Client: A loop tryptophan marks the site on my target, a DUF469 family protein from Betaproteobacteria.

The target sequence is: MIQPPSQRQLARWNRRQRKKHHAGEFQELGFAFRLGLAQPLDQAQLDAFMDAAIDMFEAHGLEVGGGWASQSASGFVSAAKGSVTEAQRAAVLAWLQAWPGVAQVRVGELQDAWYGEFDDWDEDRAG

My starting minibinder is: MNITISNIFRRGDLVLVDVEIDGERETFAFSISKGLRFFERSRHRSLAQFDPQLREAVREFLAQ

Computed backbone of the complex, before any changes:
Amino acid sequence: MIQPPSQRQLARWNRRQRKKHHAGEFQELGFAFRLGLAQPLDQAQLDAFMDAAIDMFEAHGLEVGGGWASQSASGFVSAAKGSVTEAQRAAVLAWLQAWPGVAQVRVGELQDAWYGEFDDWDEDRAG
Amino acid sequence: MNITISNIFRRGDLVLVDVEIDGERETFAFSISKGLRFFERSRHRSLAQFDPQLREAVREFLAQ
Repeated sequence: MIQPPSQRQLARWNRRQRKKHHAGEFQELGFAFRLGLAQPLDQAQLDAFMDAAIDMFEAHGLEVGGGWASQSASGFVSAAKGSVTEAQRAAVLAWLQAWPGVAQVRVGELQDAWYGEFDDWDEDRAG
Repeated sequence: MNITISNIFRRGDLVLVDVEIDGERETFAFSISKGLRFFERSRHRSLAQFDPQLREAVREFLAQ
């Protein structure tokens, strides 16, 4: 349960406080993602997909939190250091779209990984 | 909604939690370096109610 700093807190923070709270020049940007699969995966296929995705995130210096089910996955991607770049966001999208059996992929705009509000992706709207 | 945790294990910076939710299997990934964050809005809102329970289980696992 992480609350954003108020404008007053931001104005009075020194460099150490900004670093500790991931604010100002220490802001970390990330993005949300959501995907669906054309058919449900069995256990071995799901494990293989998750392992490949985690390897892909690590190869790009990225980290993920989220949920992986037999026919869908969703989560939030952040950088191991600093902020996710637009190039990394595009690379993740392209990799997910290329995975065999992925039917839909949506990625969110870059937003603050610690204090940002995540997209309210309704299951019906995502399709 | 009924949730059962069947496995918790670590892979690098991630703690992976295998659960069964109303008979459906799901795996949640939590980043250790990012404060055990769990996204709440890219999935069904009812799953957000279990985020504190899942975080606590992860914390207990890491304390071993």

How do they meet?

Consultant: That tryptophan, target W114, touches the binder's first helix, while the binder's third strand pairs with the target's glycine-rich strand, G65 to W68. All structures and outcomes here are computed rather than measured. Each variant is compared with the reference, the best design so far.

Client: What does K34L+R43N do to the binder?

Consultant: It ranks far lower. Binder loop residue K34 forms a salt bridge with target E28 and hydrogen-bonds to the target's A79 backbone; leucine can do neither. Binder position 43 also loses its bond to target S72, and the pose shifts.

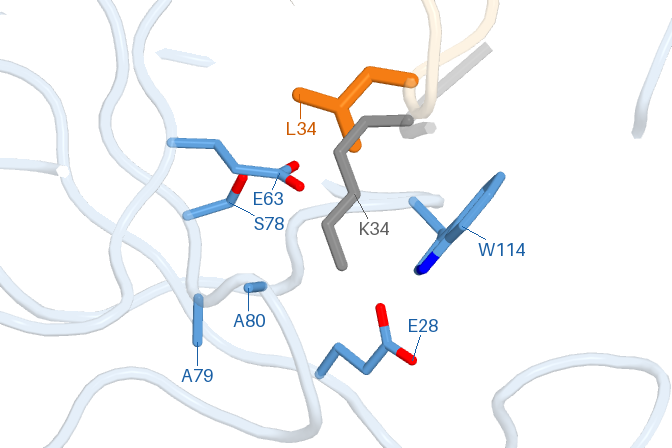
K34L near target E28 and A79, with the old side chain gray, the new one orange and target residues blue. Each close-up shows one of several predicted models, with close polar atoms joined by dashes; a bond that most other predictions lack is treated as absent in the text.

Client: And S31D+F38Y?

Consultant: That ranks worse. The tyrosine, in the first helix, gains a backbone hydrogen bond and packing with target F76, in a shifted pose. But binder S31's bond to target E63 gives way to acid facing acid, a plausible cost.

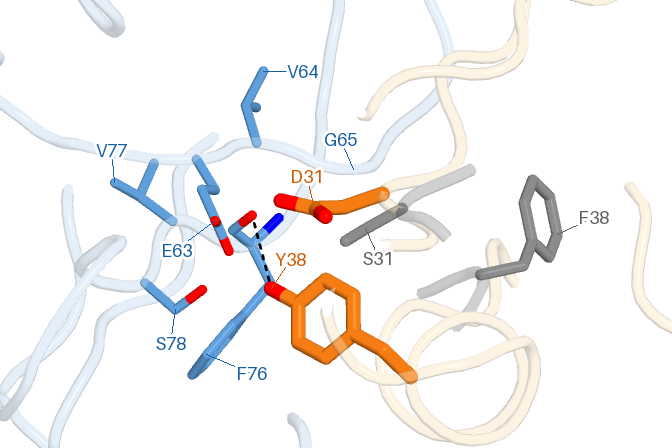
S31D+F38Y near target E63 and F76.

Client: How about K34Q+R37T?

Consultant: It is predicted to be very damaging. Besides the lysine's contacts, it gives up binder R37, which packs against target W114 and bonds to the neighboring A113 backbone. No reliable pose emerges, so the new contacts are unknown.

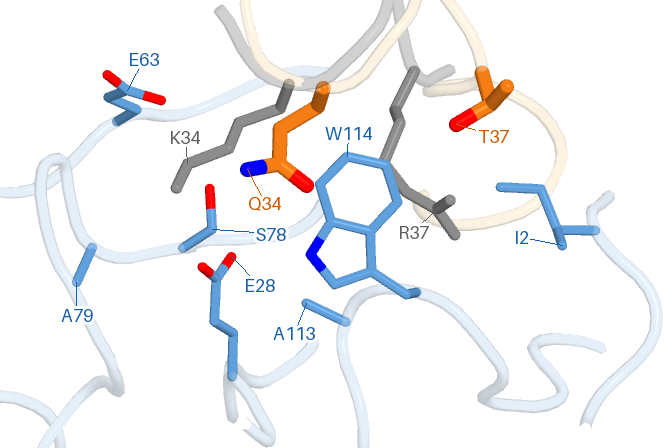
K34Q+R37T near target E28, A113 and W114.

Client: F28Q+K34F?

Consultant: This pair ranks lower. Binder F34 lies against target S78 and W114 but offers no salt bridge. On the third strand, glutamine scarcely reaches target G67, which the original ring covers, and the pose moves.

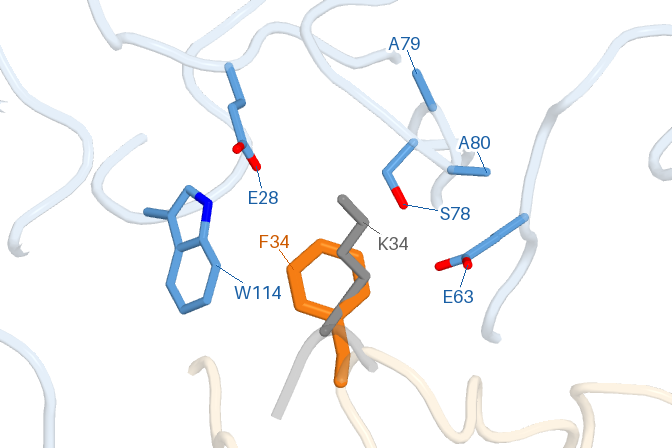
K34F near target S78 and W114.

Client: What about K34Q+R41Y?

Consultant: It is expected to hurt. Tyrosine keeps the arginine's packing against target F118, and glutamine bonds to target S78 instead of E28 and A79. Both mutations remove positive charge near an acidic target, which may explain the loss.

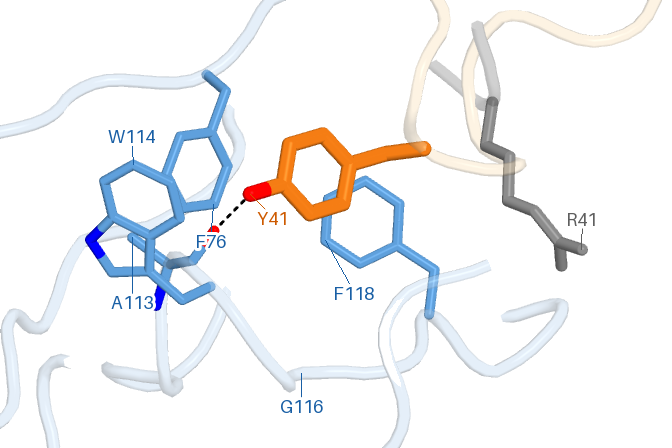
R41Y near target F76 and F118.

Client: D13N+A29I?

Consultant: It ranks better and becomes the reference. In a binder loop, asparagine turns a like-charge encounter with target E63 into a hydrogen bond. Isoleucine preserves the strand pairing with target G66 and adds packing on V64, G65 and W68. Either could account for the gain.

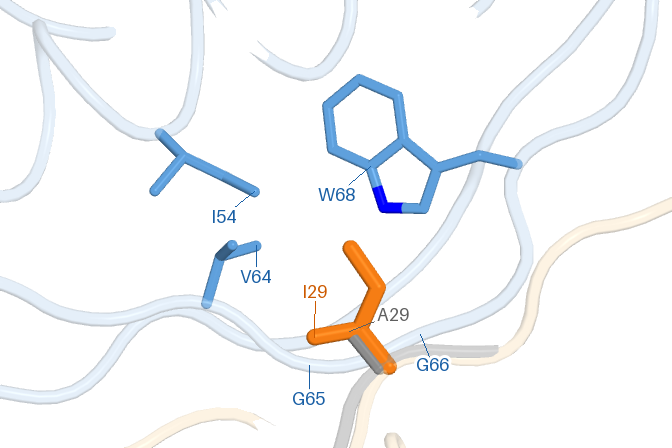
A29I near target V64, G65 and W68.

Client: What of E40L+H44S?

Consultant: It is predicted to be tolerated, ranking about level, so the reference stays. Both original residues only graze the target, and neither replacement makes a lasting contact.

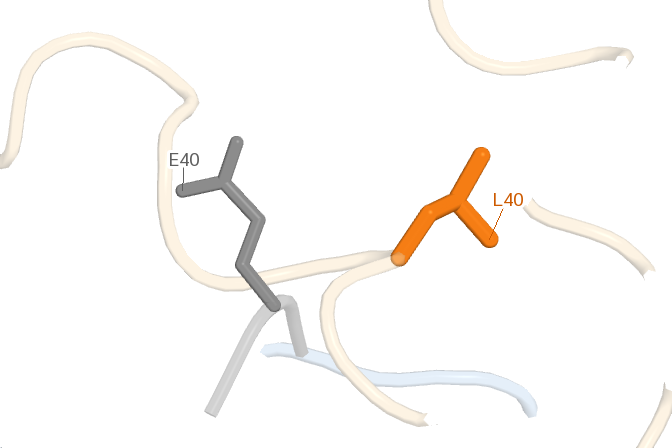
E40L, with no target residue close enough to be drawn.

Client: I29V+K34E?

Consultant: That ranks worse. The shorter valine no longer reaches target W68. Glutamate replaces the salt bridge with a negative charge near target E28 and E63, which probably repel it.

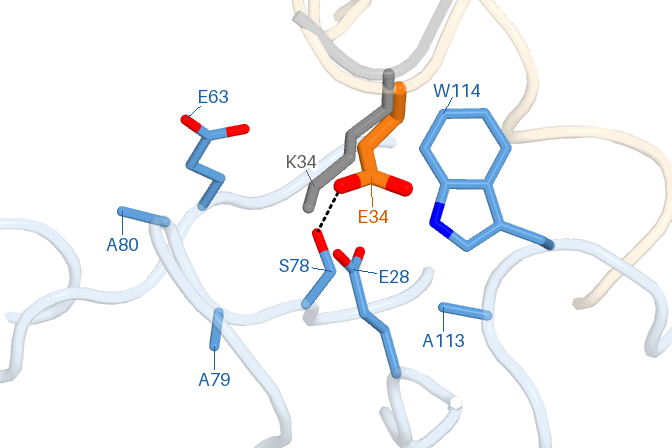
K34E near target E28 and E63.

Client: And L16V+E26D?

Consultant: It ranks lower. On the second strand, valine loses leucine's faint contact with target I54. On the third, aspartate gives up glutamate's packing against target G67 and A69. Both side chains may simply be too short.

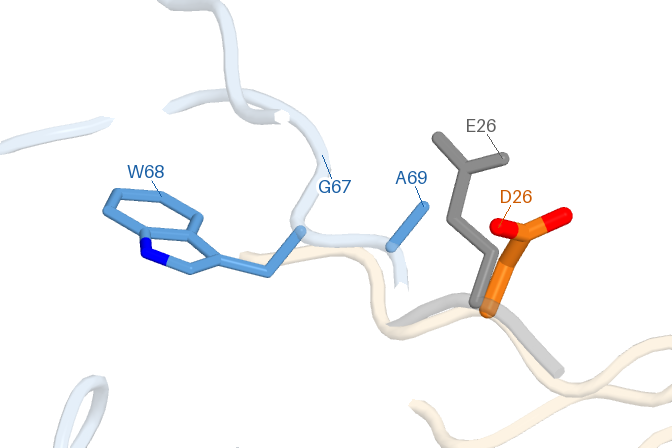
E26D near target G67, W68 and A69.

Client: How does F38N+H44N fare?

Consultant: It ranks higher and is the new reference. Binder F38 has no stable contact, whereas the smaller asparagine settles against target G65 and F76. Binder N44 makes no persistent contact, so position 38 is the likelier source, though it is not isolated.

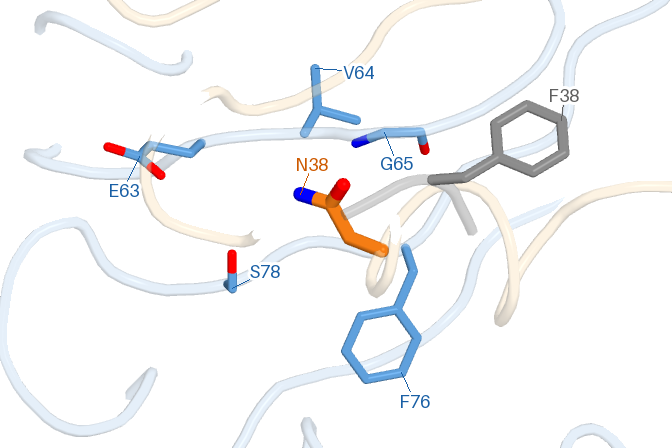
F38N near target G65 and F76.

Client: R11Q+E26D?

Consultant: This is predicted to be damaging. From the first strand, binder R11 forms salt bridges with D51 and D55 on a target helix; glutamine keeps only the packing on target I54. The aspartate again loses packing, so the cost may be shared.

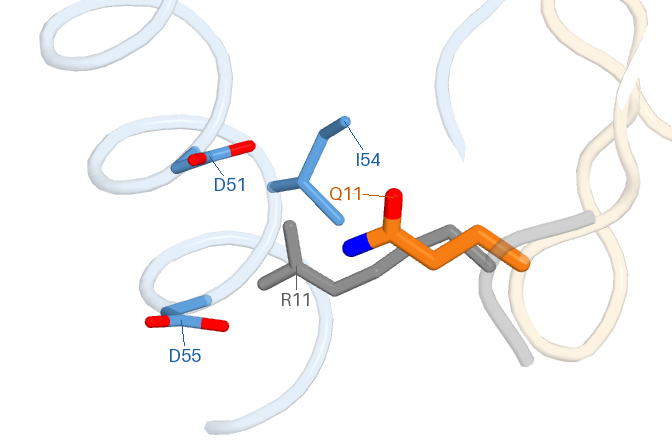
R11Q near target D51, I54 and D55.

Client: What about R11F+R37M?

Consultant: It ranks worse. Phenylalanine touches target I54, and methionine lies against target F76, A113 and W114. The salt bridges and the bond to the W114 backbone disappear, suggesting that nonpolar packing does not make up for them.

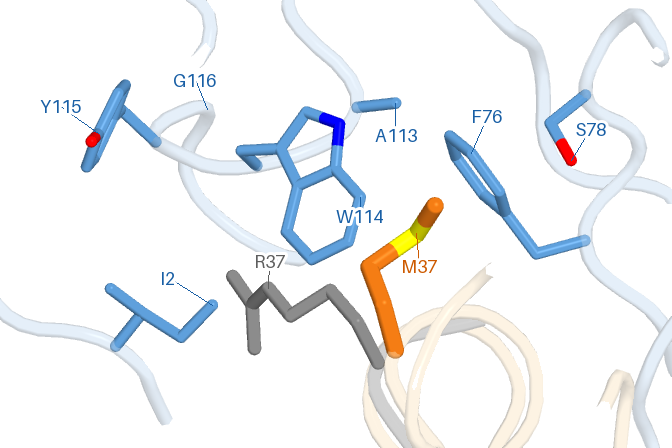
R37M near target F76, A113 and W114.

Client: L14V+R25M?

Consultant: That is expected to hurt. Valine, on the second strand, pulls back from target I54, which leucine packs against. Binder position 25 only brushes the target with either side chain, so the shortened leucine is the clearer suspect.

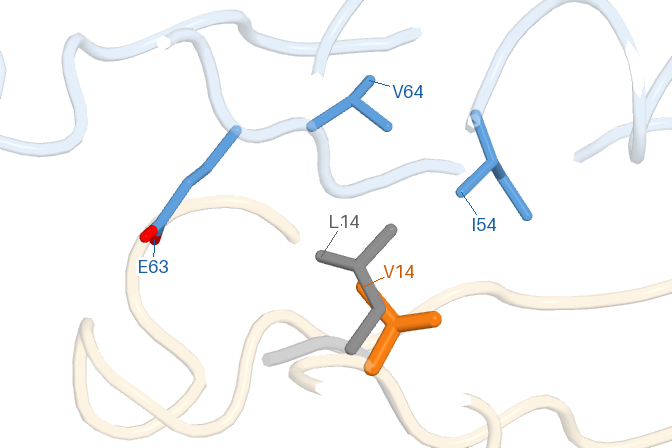
L14V near target I54 and V64.

Client: L16I+R41M?

Consultant: It ranks lower. Isoleucine branches nearer the backbone and loosens the contact with target I54. Methionine retains packing on target F76 and G116 but cannot make the hydrogen bonds that binder R41 now forms with target Q111 and the D112 and A113 backbone.

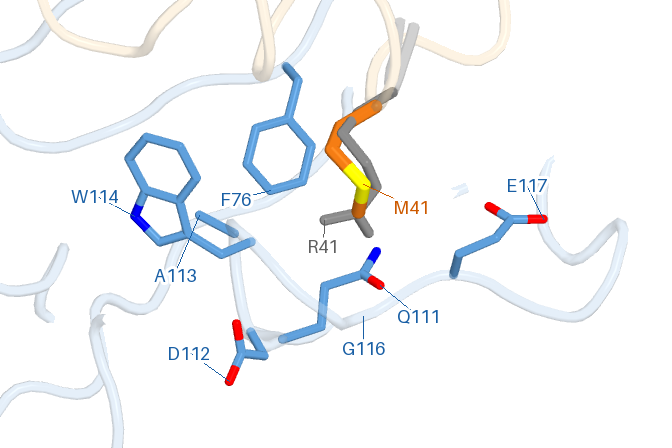
R41M near target F76, Q111, D112 and A113.

Client: And S42A+R45P?

Consultant: It is predicted to be advantageous and becomes the reference. In the first helix, alanine keeps the backbone bond to target S74 and the packing on G75 and F76, but loses bonds to target R34 and G65. Proline, in the second helix, has no lasting target contact. The contacts don't explain this gain.

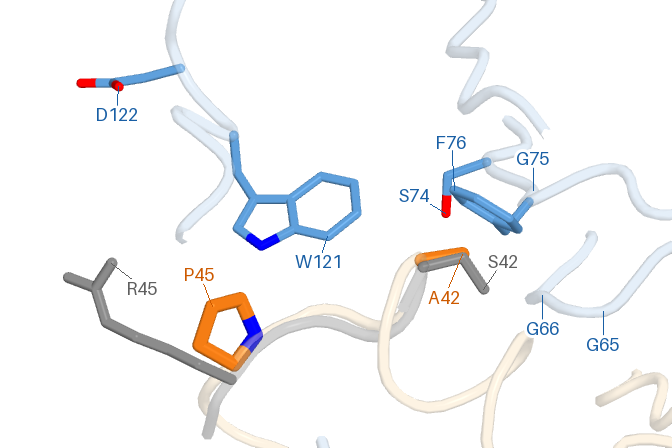
S42A+R45P near target S74, G75 and F76.

Client: R41F+R43N?

Consultant: This ranks worse. Phenylalanine keeps none of the arginine's contacts with target F76, Q111, D112 and G116. The pose shifts, and binder N43 picks up target R125, apparently too little to compensate.

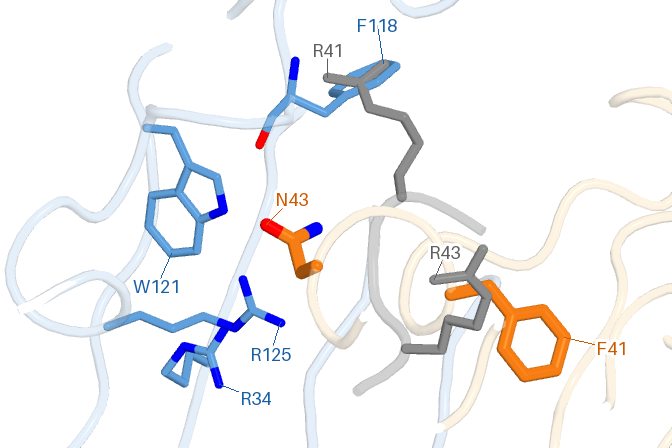
R41F+R43N near target F118, W121 and R125.

Client: Which design comes out best?

Consultant: The one carrying D13N+A29I+F38N+H44N+S42A+R45P. It ranks far above the start, with a confidently predicted interface.

Its sequence is: MNITISNIFRRGNLVLVDVEIDGERETFIFSISKGLRNFERARNPSLAQFDPQLREAVREFLAQ

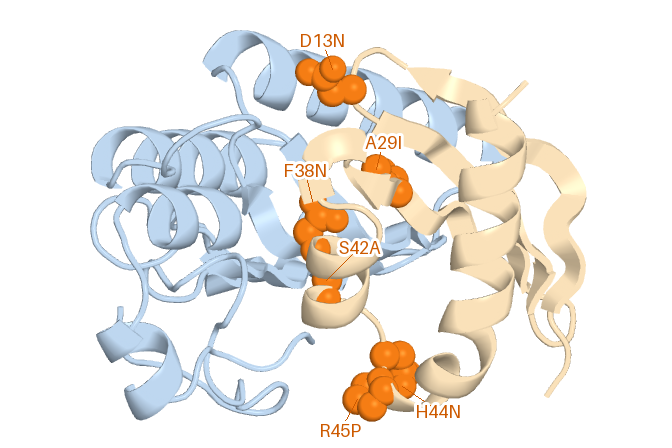
The final complex, with the target pale blue, the binder pale orange and side chains that differ from the start as orange spheres.

Client: So what does this target want from a binder?

Consultant: Because the mutations come in pairs, individual preferences are inferences. The predictions favor a binder strand paired through T27 and I29 with target W68 and G66, with isoleucine's bulk at 29 and glutamate's reach at 26. Leucines at binder 14 and 16 cover target I54, while the compact binder residues N38 and A42 sit against target F76.

Around that core, they favor long, positive binder side chains: R11 for target D51 and D55, K34 for target E28, and R37 and R41 for the target loop from Q111 to G116. Facing target E63, they favor neutral polar residues, such as binder N13, S31 and S33. They disfavor acids near target E28 or E63, shorter side chains at binder 14, 16, 26 and 29, and uncharged substitutes for those four basic residues.